The target is urease subunit gamma.

Target sequence: MQLTPHEQERLLIHVAADVAEKRRARGLKLNHPEAVALITSHILEGARDGRTVAELMASGRTLLTRDDVMEGIPEMIHDVQVEATFPDGTKLVTVHDPIV

Starting minibinder sequence: DNYREFTLVIQVPAKDFKTDDYDIDEDETFTITLTFKDNDIYIKVENDDGEIYRYILDKNGNVTLLSADDPEKADMYLRIALLGFVYWLYKNR

The two are predicted to dock like this:
């Protein structure tokens, strides 16, 4: 079975997020792209699991605290916007100020 | 082979990829090339010194190192390539 371009893109994001999570588990503070990878992957996986847009917009703000990231990162990440495939179609999920 | 593949070239500033466990020259820019061919993703990273690192990511999520100008840095540049793609998506969405 051949993967579509969207499936390959999501595979890249999944692998990147896995790398970032392993580093967080080791107690390393995350940089900008690591934080974005974790939030993006959460949204994509939640969409596949059938969670609603509203649920993901809320849960996306609970993944990372200021202590999880390097200084300045919360203020650099205003919105994480993800086009995600839900069981009932493709929808846009925007998580505003995900690191509180 | 040329009509079934898609190539994306991304440049990322090294300074945004600082981490406590690698010594990165903040003045560098990394050039990441992603070639989507069949079910595989071919990954190339080039630094400002012209060093090149090549990997393949298969459909199962397994990464294989194809070549590295400095093998001790291969793990670092793989992470830069993967995170660089996410960084690029964020900046362009």
């Amino acid at each position: 079975m051949q993967l579509t371009p969207h499936e390959q893109e999501r595979l890249l994001i999944h692998v990147a997020a896995d790398v970032a999570e392993k580093r967080r588990a080791r107690g390393l503070k995350l940089n900008h792209p690591e934080a974005v990878a974790l939030i993006t992957s959460h949204i994509l996986e939640g969409a596949r699991d059938g969670r609603t847009v509203a649920e993901l917009m809320a849960s996306g703000r609970t993944l990372l605290t200021r202590d999880d990231v390097m200084e300045g990162i919360p203020e650099m990440i205003h919105d994480v916007q993800v086009e995600a495939t839900f069981p009932d179609g493709t929808k846009l999920v925007t998580v505003h100020d995900p690191i509180v | 082979d040329n009509y079934r593949e898609f190539t994306l070239v991304i440049q990322v500033p090294a300074k945004d990829f600082k981490t406590d466990d690698y010594d990165i020259d903040e003045d560098e820019t990394f050039t990441i090339t992603l070639t989507f061919k069949d079910n595989d993703i071919y990954i190339k990273v080039e630094n400002d010194d012209g060093e090149i690192y090549r990997y393949i990511l298969d459909k199962n999520g397994n990464v294989t190192l194809l070549s590295a100008d400095d093998p001790e840095k291969a793990d670092m540049y793989l992470r830069i390539a993967l995170l660089g793609f996410v960084y690029w998506l964020y900046k362009n969405r």

All structures here, and all verdicts on whether a mutation strengthens, weakens or preserves binding, are computed rather than measured.

What does G61N do to a binder glycine that lies just within reach of target L11 and V15? The mutant ranks worse than the start, which remains the working design. N61 rests against target V15, so the likely cost is placing a polar amide beside a hydrophobic helix face.

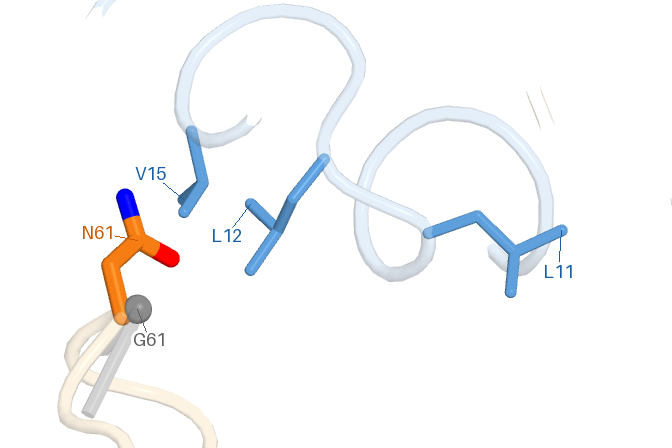
G61N beside target L11, L12 and V15, with the old side chain in gray, the new one in orange and target residues in blue. Dashes in these pictures mark polar contacts in a single prediction; only those that persist from model to model count as bonds in the text.

The binder's C-terminal R93 forms a salt bridge with target E9, so how does R93I fare? The predicted loss is large, and R93 stays. The mutant cannot be placed reliably on the target, which leaves its contacts unknown. A hydrophobic side chain may be a poor match for these polar surroundings.

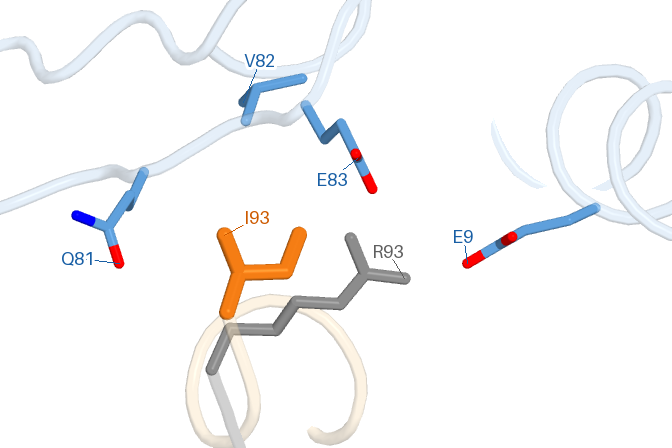
R93I laid onto the earlier design's pose, near target E9, Q81, V82 and E83.

What follows from R79Y, where the binder's helix holds an arginine against target V19 and close to target R23? This mutant ranks better and becomes the working design. Y79 keeps the V19 contact, lies against target E34 and hydrogen-bonds to target N31 and E34. It probably helps both by removing repulsion between positive charges and by supplying a ring tipped with a hydroxyl.

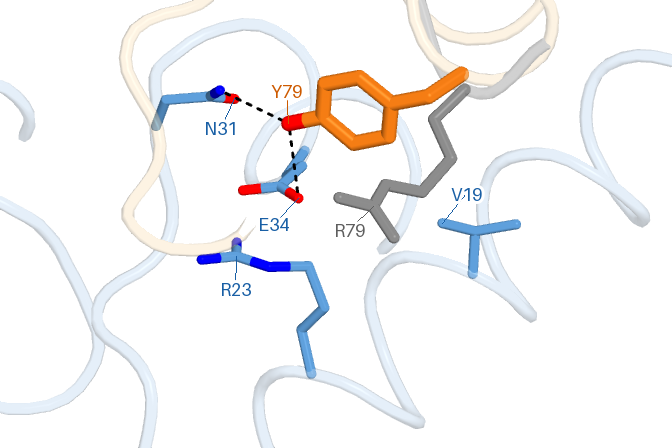
R79Y among target V19, R23, N31 and E34.

How does F17L affect a binder loop whose phenylalanine sits on target P33? The predicted effect is negative, so F17 is retained. L17 only grazes target N31 and P33. Binder K18 and V86 gain packing, but the loop loses polar links from K18, T19 and D21 to target N31, R23 and R26, respectively. In this version of the loop, the ring may help position its neighbours.

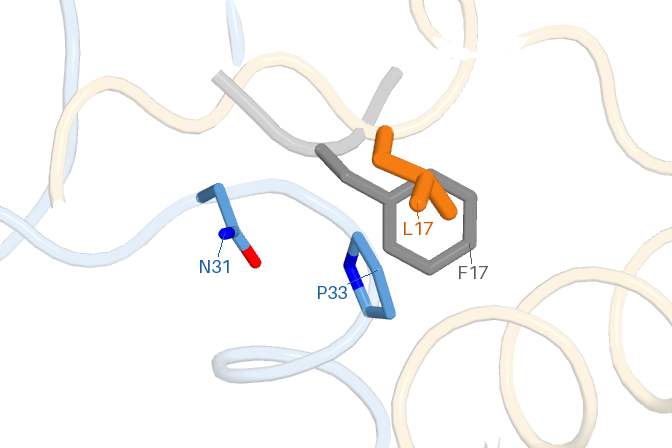
F17L next to target N31 and P33.

Does K59L matter, at a binder loop position that skims target L3 and L11? The ranking is essentially unchanged, and the working design keeps K59. The leucine is just as loosely engaged, and presumably buries too little surface to benefit from being hydrophobic.

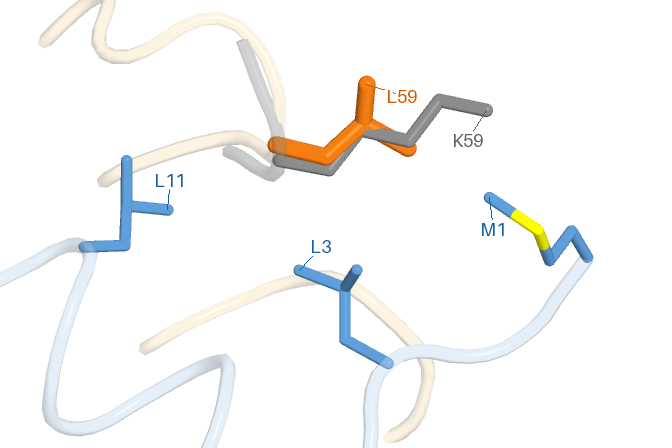
K59L near target M1, L3 and L11.

Binder T19 hydrogen-bonds to target R23, binder N39 to the backbone of target M1 and L3, and binder L57 covers target L11, L12 and V15. What does T19D/N39G/L57V do? It is predicted to weaken binding and is set aside. D19 forms a salt bridge with R23 but approaches the like charge of target E34. G39 loses the hydrogen bonds, and the shorter V57 reaches only L11. Any of these could contribute.

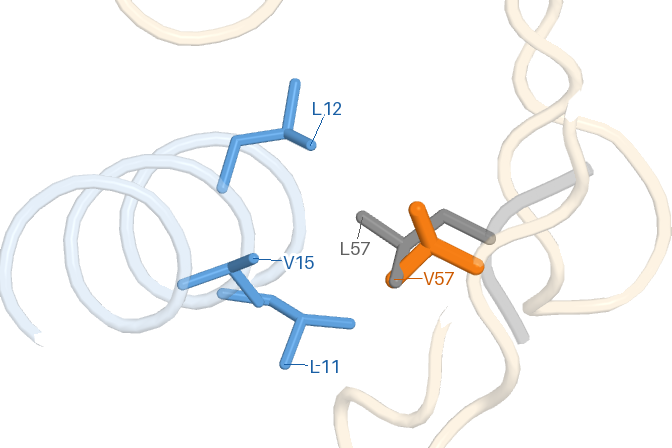
L57V facing target L11, L12 and V15.

What happens with L83K, at a binder helix position nestled against target A16, P33 and E34? The mutant ranks far worse and is dropped. No dependable model of the complex emerges. Burying a charge where leucine fitted is a plausible cause, even with the target's acidic E34 nearby.

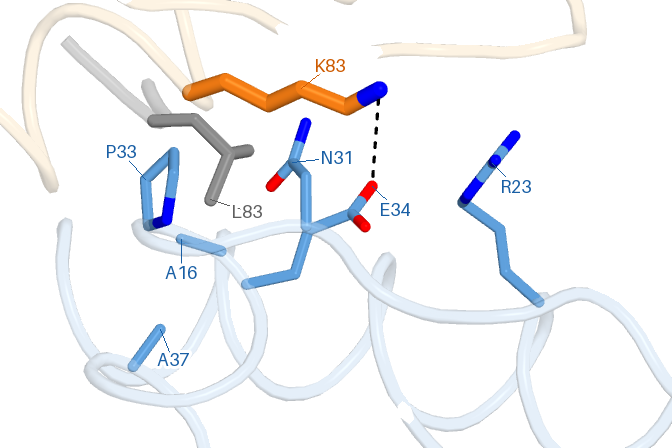
L83K surrounded by target A16, R23, N31, P33, E34 and A37.

How does T19D/V86I compare, given that binder T19 bonds to target R23 and binder V86 touches target V36 and A37? The result is a predicted loss, and neither mutation is kept. D19 again pairs with R23 while sitting near target E34, and I86 extends its reach to target I13, A16 and P33. Charge repulsion or crowding could be responsible; broader contact need not mean a better fit.

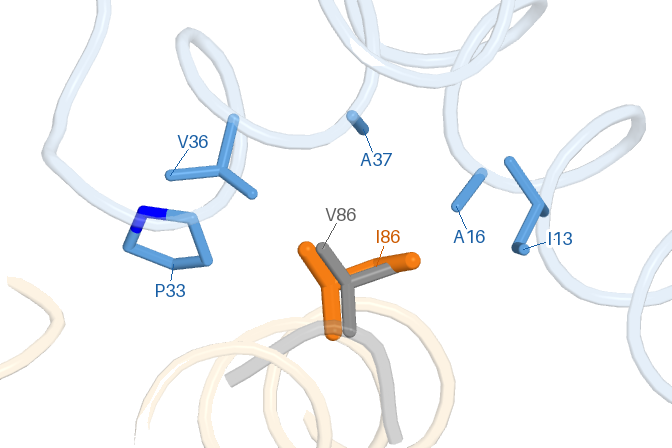
V86I against target I13, A16, P33, V36 and A37.

What about F17V/Y79E, which replaces the binder's ring on target P33 and its tyrosine bonded to target N31 and E34? It ranks worse, so both aromatics stay. V17 makes a backbone hydrogen bond to N31 but leaves P33. E79 still touches target V19 and forms a salt bridge with target R23, yet gives up the tyrosine's hydrogen bonds. The new interactions apparently do not repay the lost ones, though the mutations cannot be judged separately.

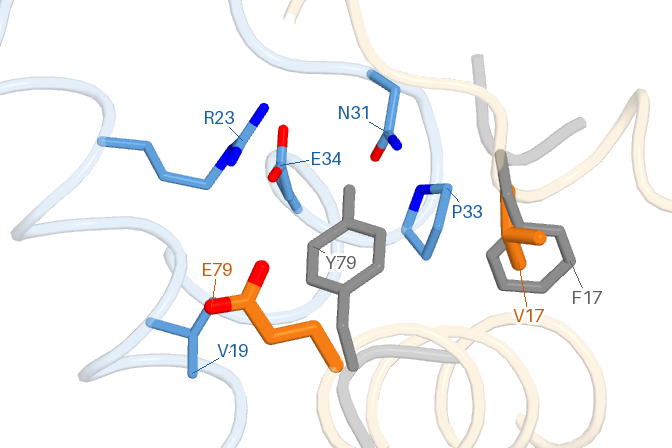
Y79E and F17V with target V19, R23, N31, P33 and E34.

Binder Y90 lies on target H32 and V36, while binder R93 now only brushes target Q81 and E83. Where does Y90D/R93Q rank? It comes out about level and is not adopted. D90 retains only V36, and Q93 makes glancing contact with Q81. Either both mutations matter little here or their effects cancel.

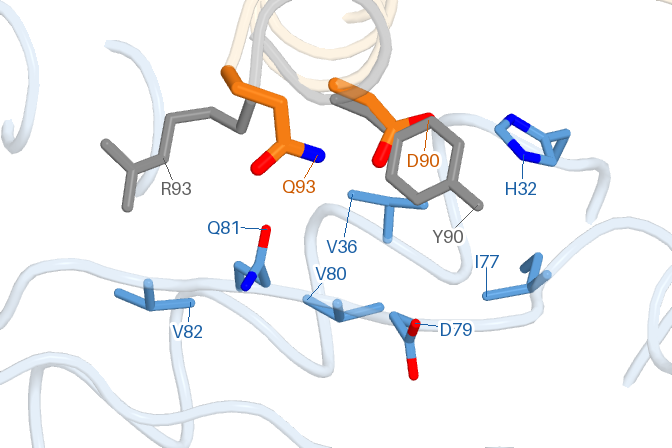
Y90D and R93Q near target H32, V36, I77, D79 and Q81.

What is the effect of F6R, on a binder strand where the phenylalanine has no lasting contact with the target? It brings a predicted gain, and R6 joins the working design. The arginine reaches the edge of target P5 and Q8, but such faint contacts do not explain the improvement.

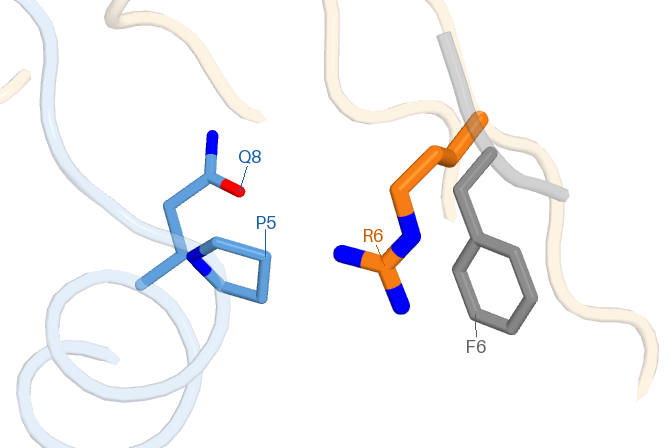
F6R beside target P5 and Q8.

Binder D16 lightly touches target N31 and P33, as binder K59 does target L3 and L11. What comes of D16N/K59Q? The predicted effect is neutral, and the working design stands. Both new side chains remain peripheral, which may be why they are tolerated. Elsewhere, binder Y90 gains contact with target H32, while binder V86 and Y87 lose some of their contacts.

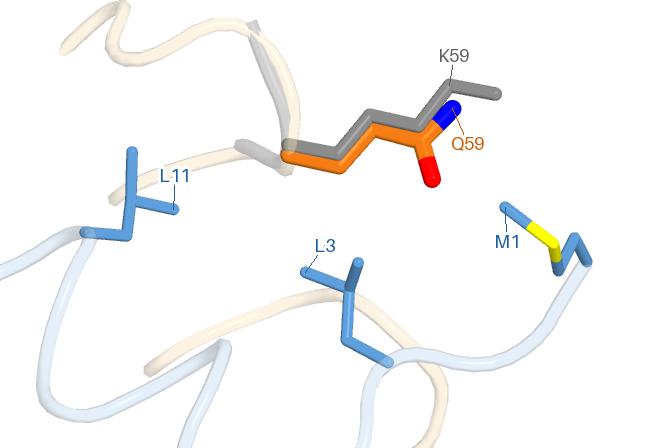
K59Q alongside target M1, L3 and L11.

How does D20P/R93Q fare, when binder D20 has no steady partner and binder R93 only skims target Q81? It is predicted to strengthen binding, and both mutations carry forward. P20 rests on target L28, while Q93 lies against Q81 and hydrogen-bonds to the backbone of target D79 and Q81. Binder Y90 also engages target H32, I77 and the M76 backbone, although binder Y87 loses its hydrogen bond to H32. Proline may steady the loop and glutamine may anchor the C-terminus, but neither is tested alone.

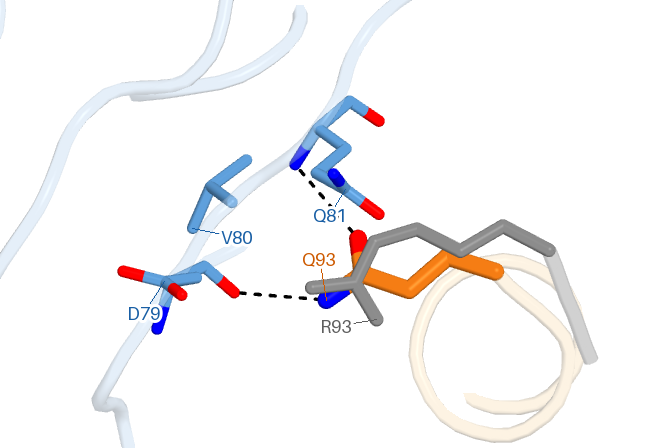
R93Q next to target D79, V80 and Q81.

Binder R6 now rests on target P5, binder F17 on target P33, and binder Q93 bonds to the target backbone at D79 and Q81. What does R6P/F17Q/Q93I do? The predicted effect is strongly negative, and the mutant is discarded. P6 loses touch with the target, Q17 leaves P33, and I93 has no amide to make the hydrogen bonds. Binder D21, F36 and D38 also lose contacts. Proline may disturb the strand, and isoleucine at 93 echoes the earlier large loss, but the blame cannot be divided.

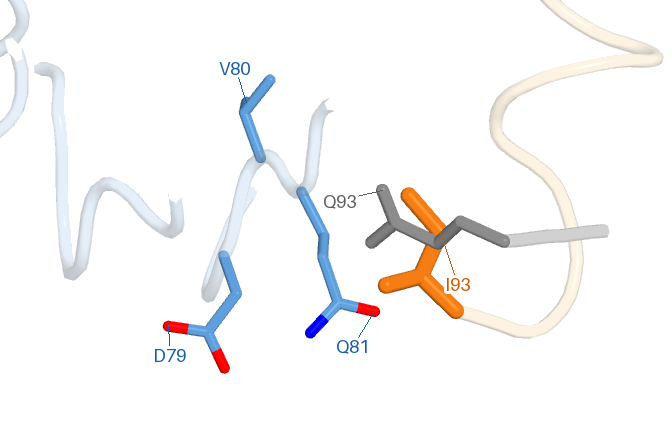
Q93I near target D79, V80 and Q81.

What if R6E/Y79F/Q93F replaces the same binder residues at 6 and 93, along with the tyrosine bonded to target N31 and E34? This mutant ranks far worse, leaving the working design as it is. Neither E6 nor F93 holds a steady contact. F79 still lies against target R23 and E34 but lacks the hydroxyl for hydrogen bonding. Lost polar interactions at 79 and 93 are a likely part of the cost.

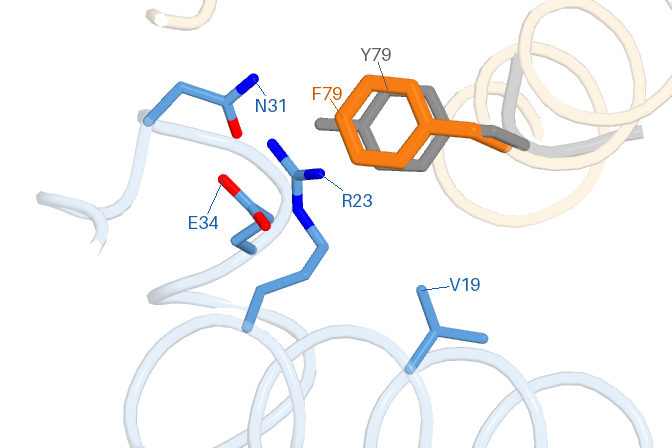
Y79F among target V19, R23, N31 and E34.

How does R4H/P20M compare, with binder R4 making no stable contact and binder P20 sitting on target L28? A predicted loss follows, so R4 and P20 remain. H4 grazes target Q2, M20 still meets L28, and binder K18 picks up target M70. The contacts offer no clear explanation, though the loop may miss proline's rigidity.

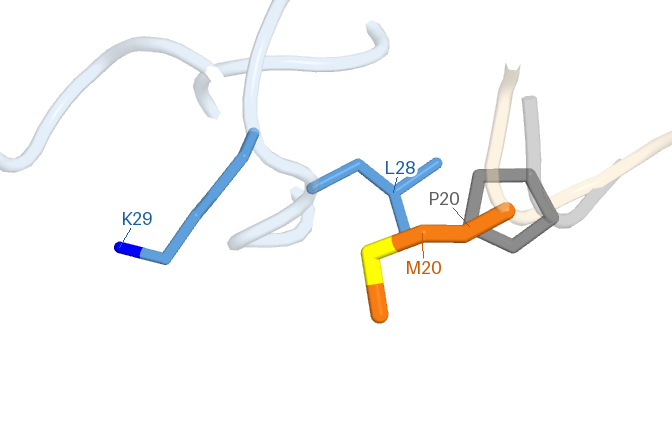
P20M beside target L28 and K29.

Binder D16 lies loosely by target N31, H32 and P33, binder F17 sits on P33, and binder D58 brushes target L11. What does D16I/F17L/D58Y do? It ranks better and becomes the working design. I16 settles against H32, L17 makes a backbone hydrogen bond to N31, and binder V86 gains P33, while Y58 stays marginal. Since F17L alone ranked worse earlier, its effect may depend on its neighbours, or the other mutations may outweigh its cost.

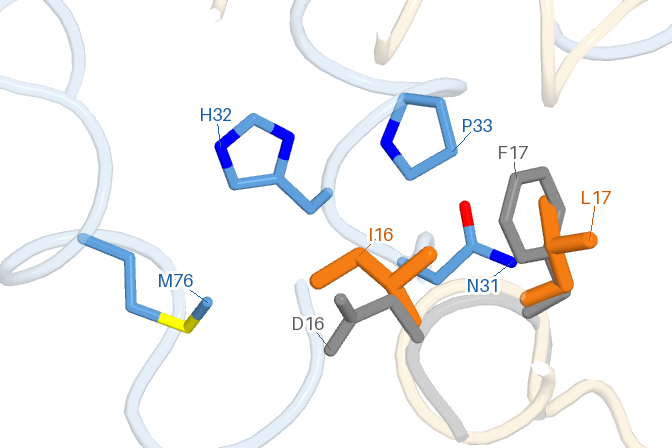
D16I and F17L with target N31, H32, P33 and M76.

That mutant is the best design overall. It carries F6R/D16I/F17L/D20P/D58Y/R79Y/R93Q, ranks far better than the start and has a confidently predicted interface.

Final sequence: DNYRERTLVIQVPAKILKTPDYDIDEDETFTITLTFKDNDIYIKVENDDGEIYRYILYKNGNVTLLSADDPEKADMYLYIALLGFVYWLYKNQ

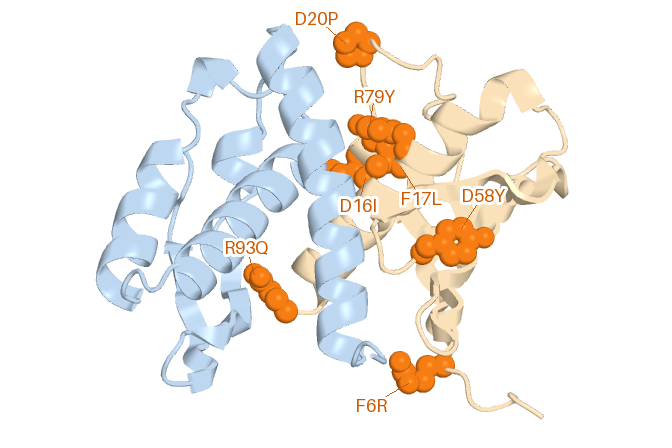
The whole final complex, with the target in pale blue, the binder in pale orange and side chains that differ from the start as orange spheres.

Against this target, the predictions favor a hydrophobic centre with well-placed polar groups around it. Binder F36, I41, L57, L82 and F85 cover the target helix around L12 and V15, while binder L83, V86, Y87 and L89 extend the surface over target I13, A16 and the stretch from H32 to A37. Many of these were never varied, so their role is inferred from the models.

At binder position 79, the predictions favor tyrosine, which combines packing with hydrogen bonds to target N31 and E34. At 6 they prefer arginine to phenylalanine. These are the only gains traced to single mutations. Combined mutations suggest a polar residue such as glutamine at 93, facing the target backbone at D79 and Q81, with proline at 20 against target L28 and a hydrophobic residue at 16 against target H32. The best model also has binder D21 paired with target R23 and R26, and binder N39 and Y90 bonded to the target backbone. Binder position 59 appears tolerant.

The predictions argue most strongly against lysine at binder position 83 and isoleucine at 93, and also against asparagine in place of the glycine at 61. Aspartate at 19, shorter side chains at 39 and 57, and isoleucine at 86 appear only in combinations that rank worse, so they merit caution. Position 17 is best judged together with the rest of its loop.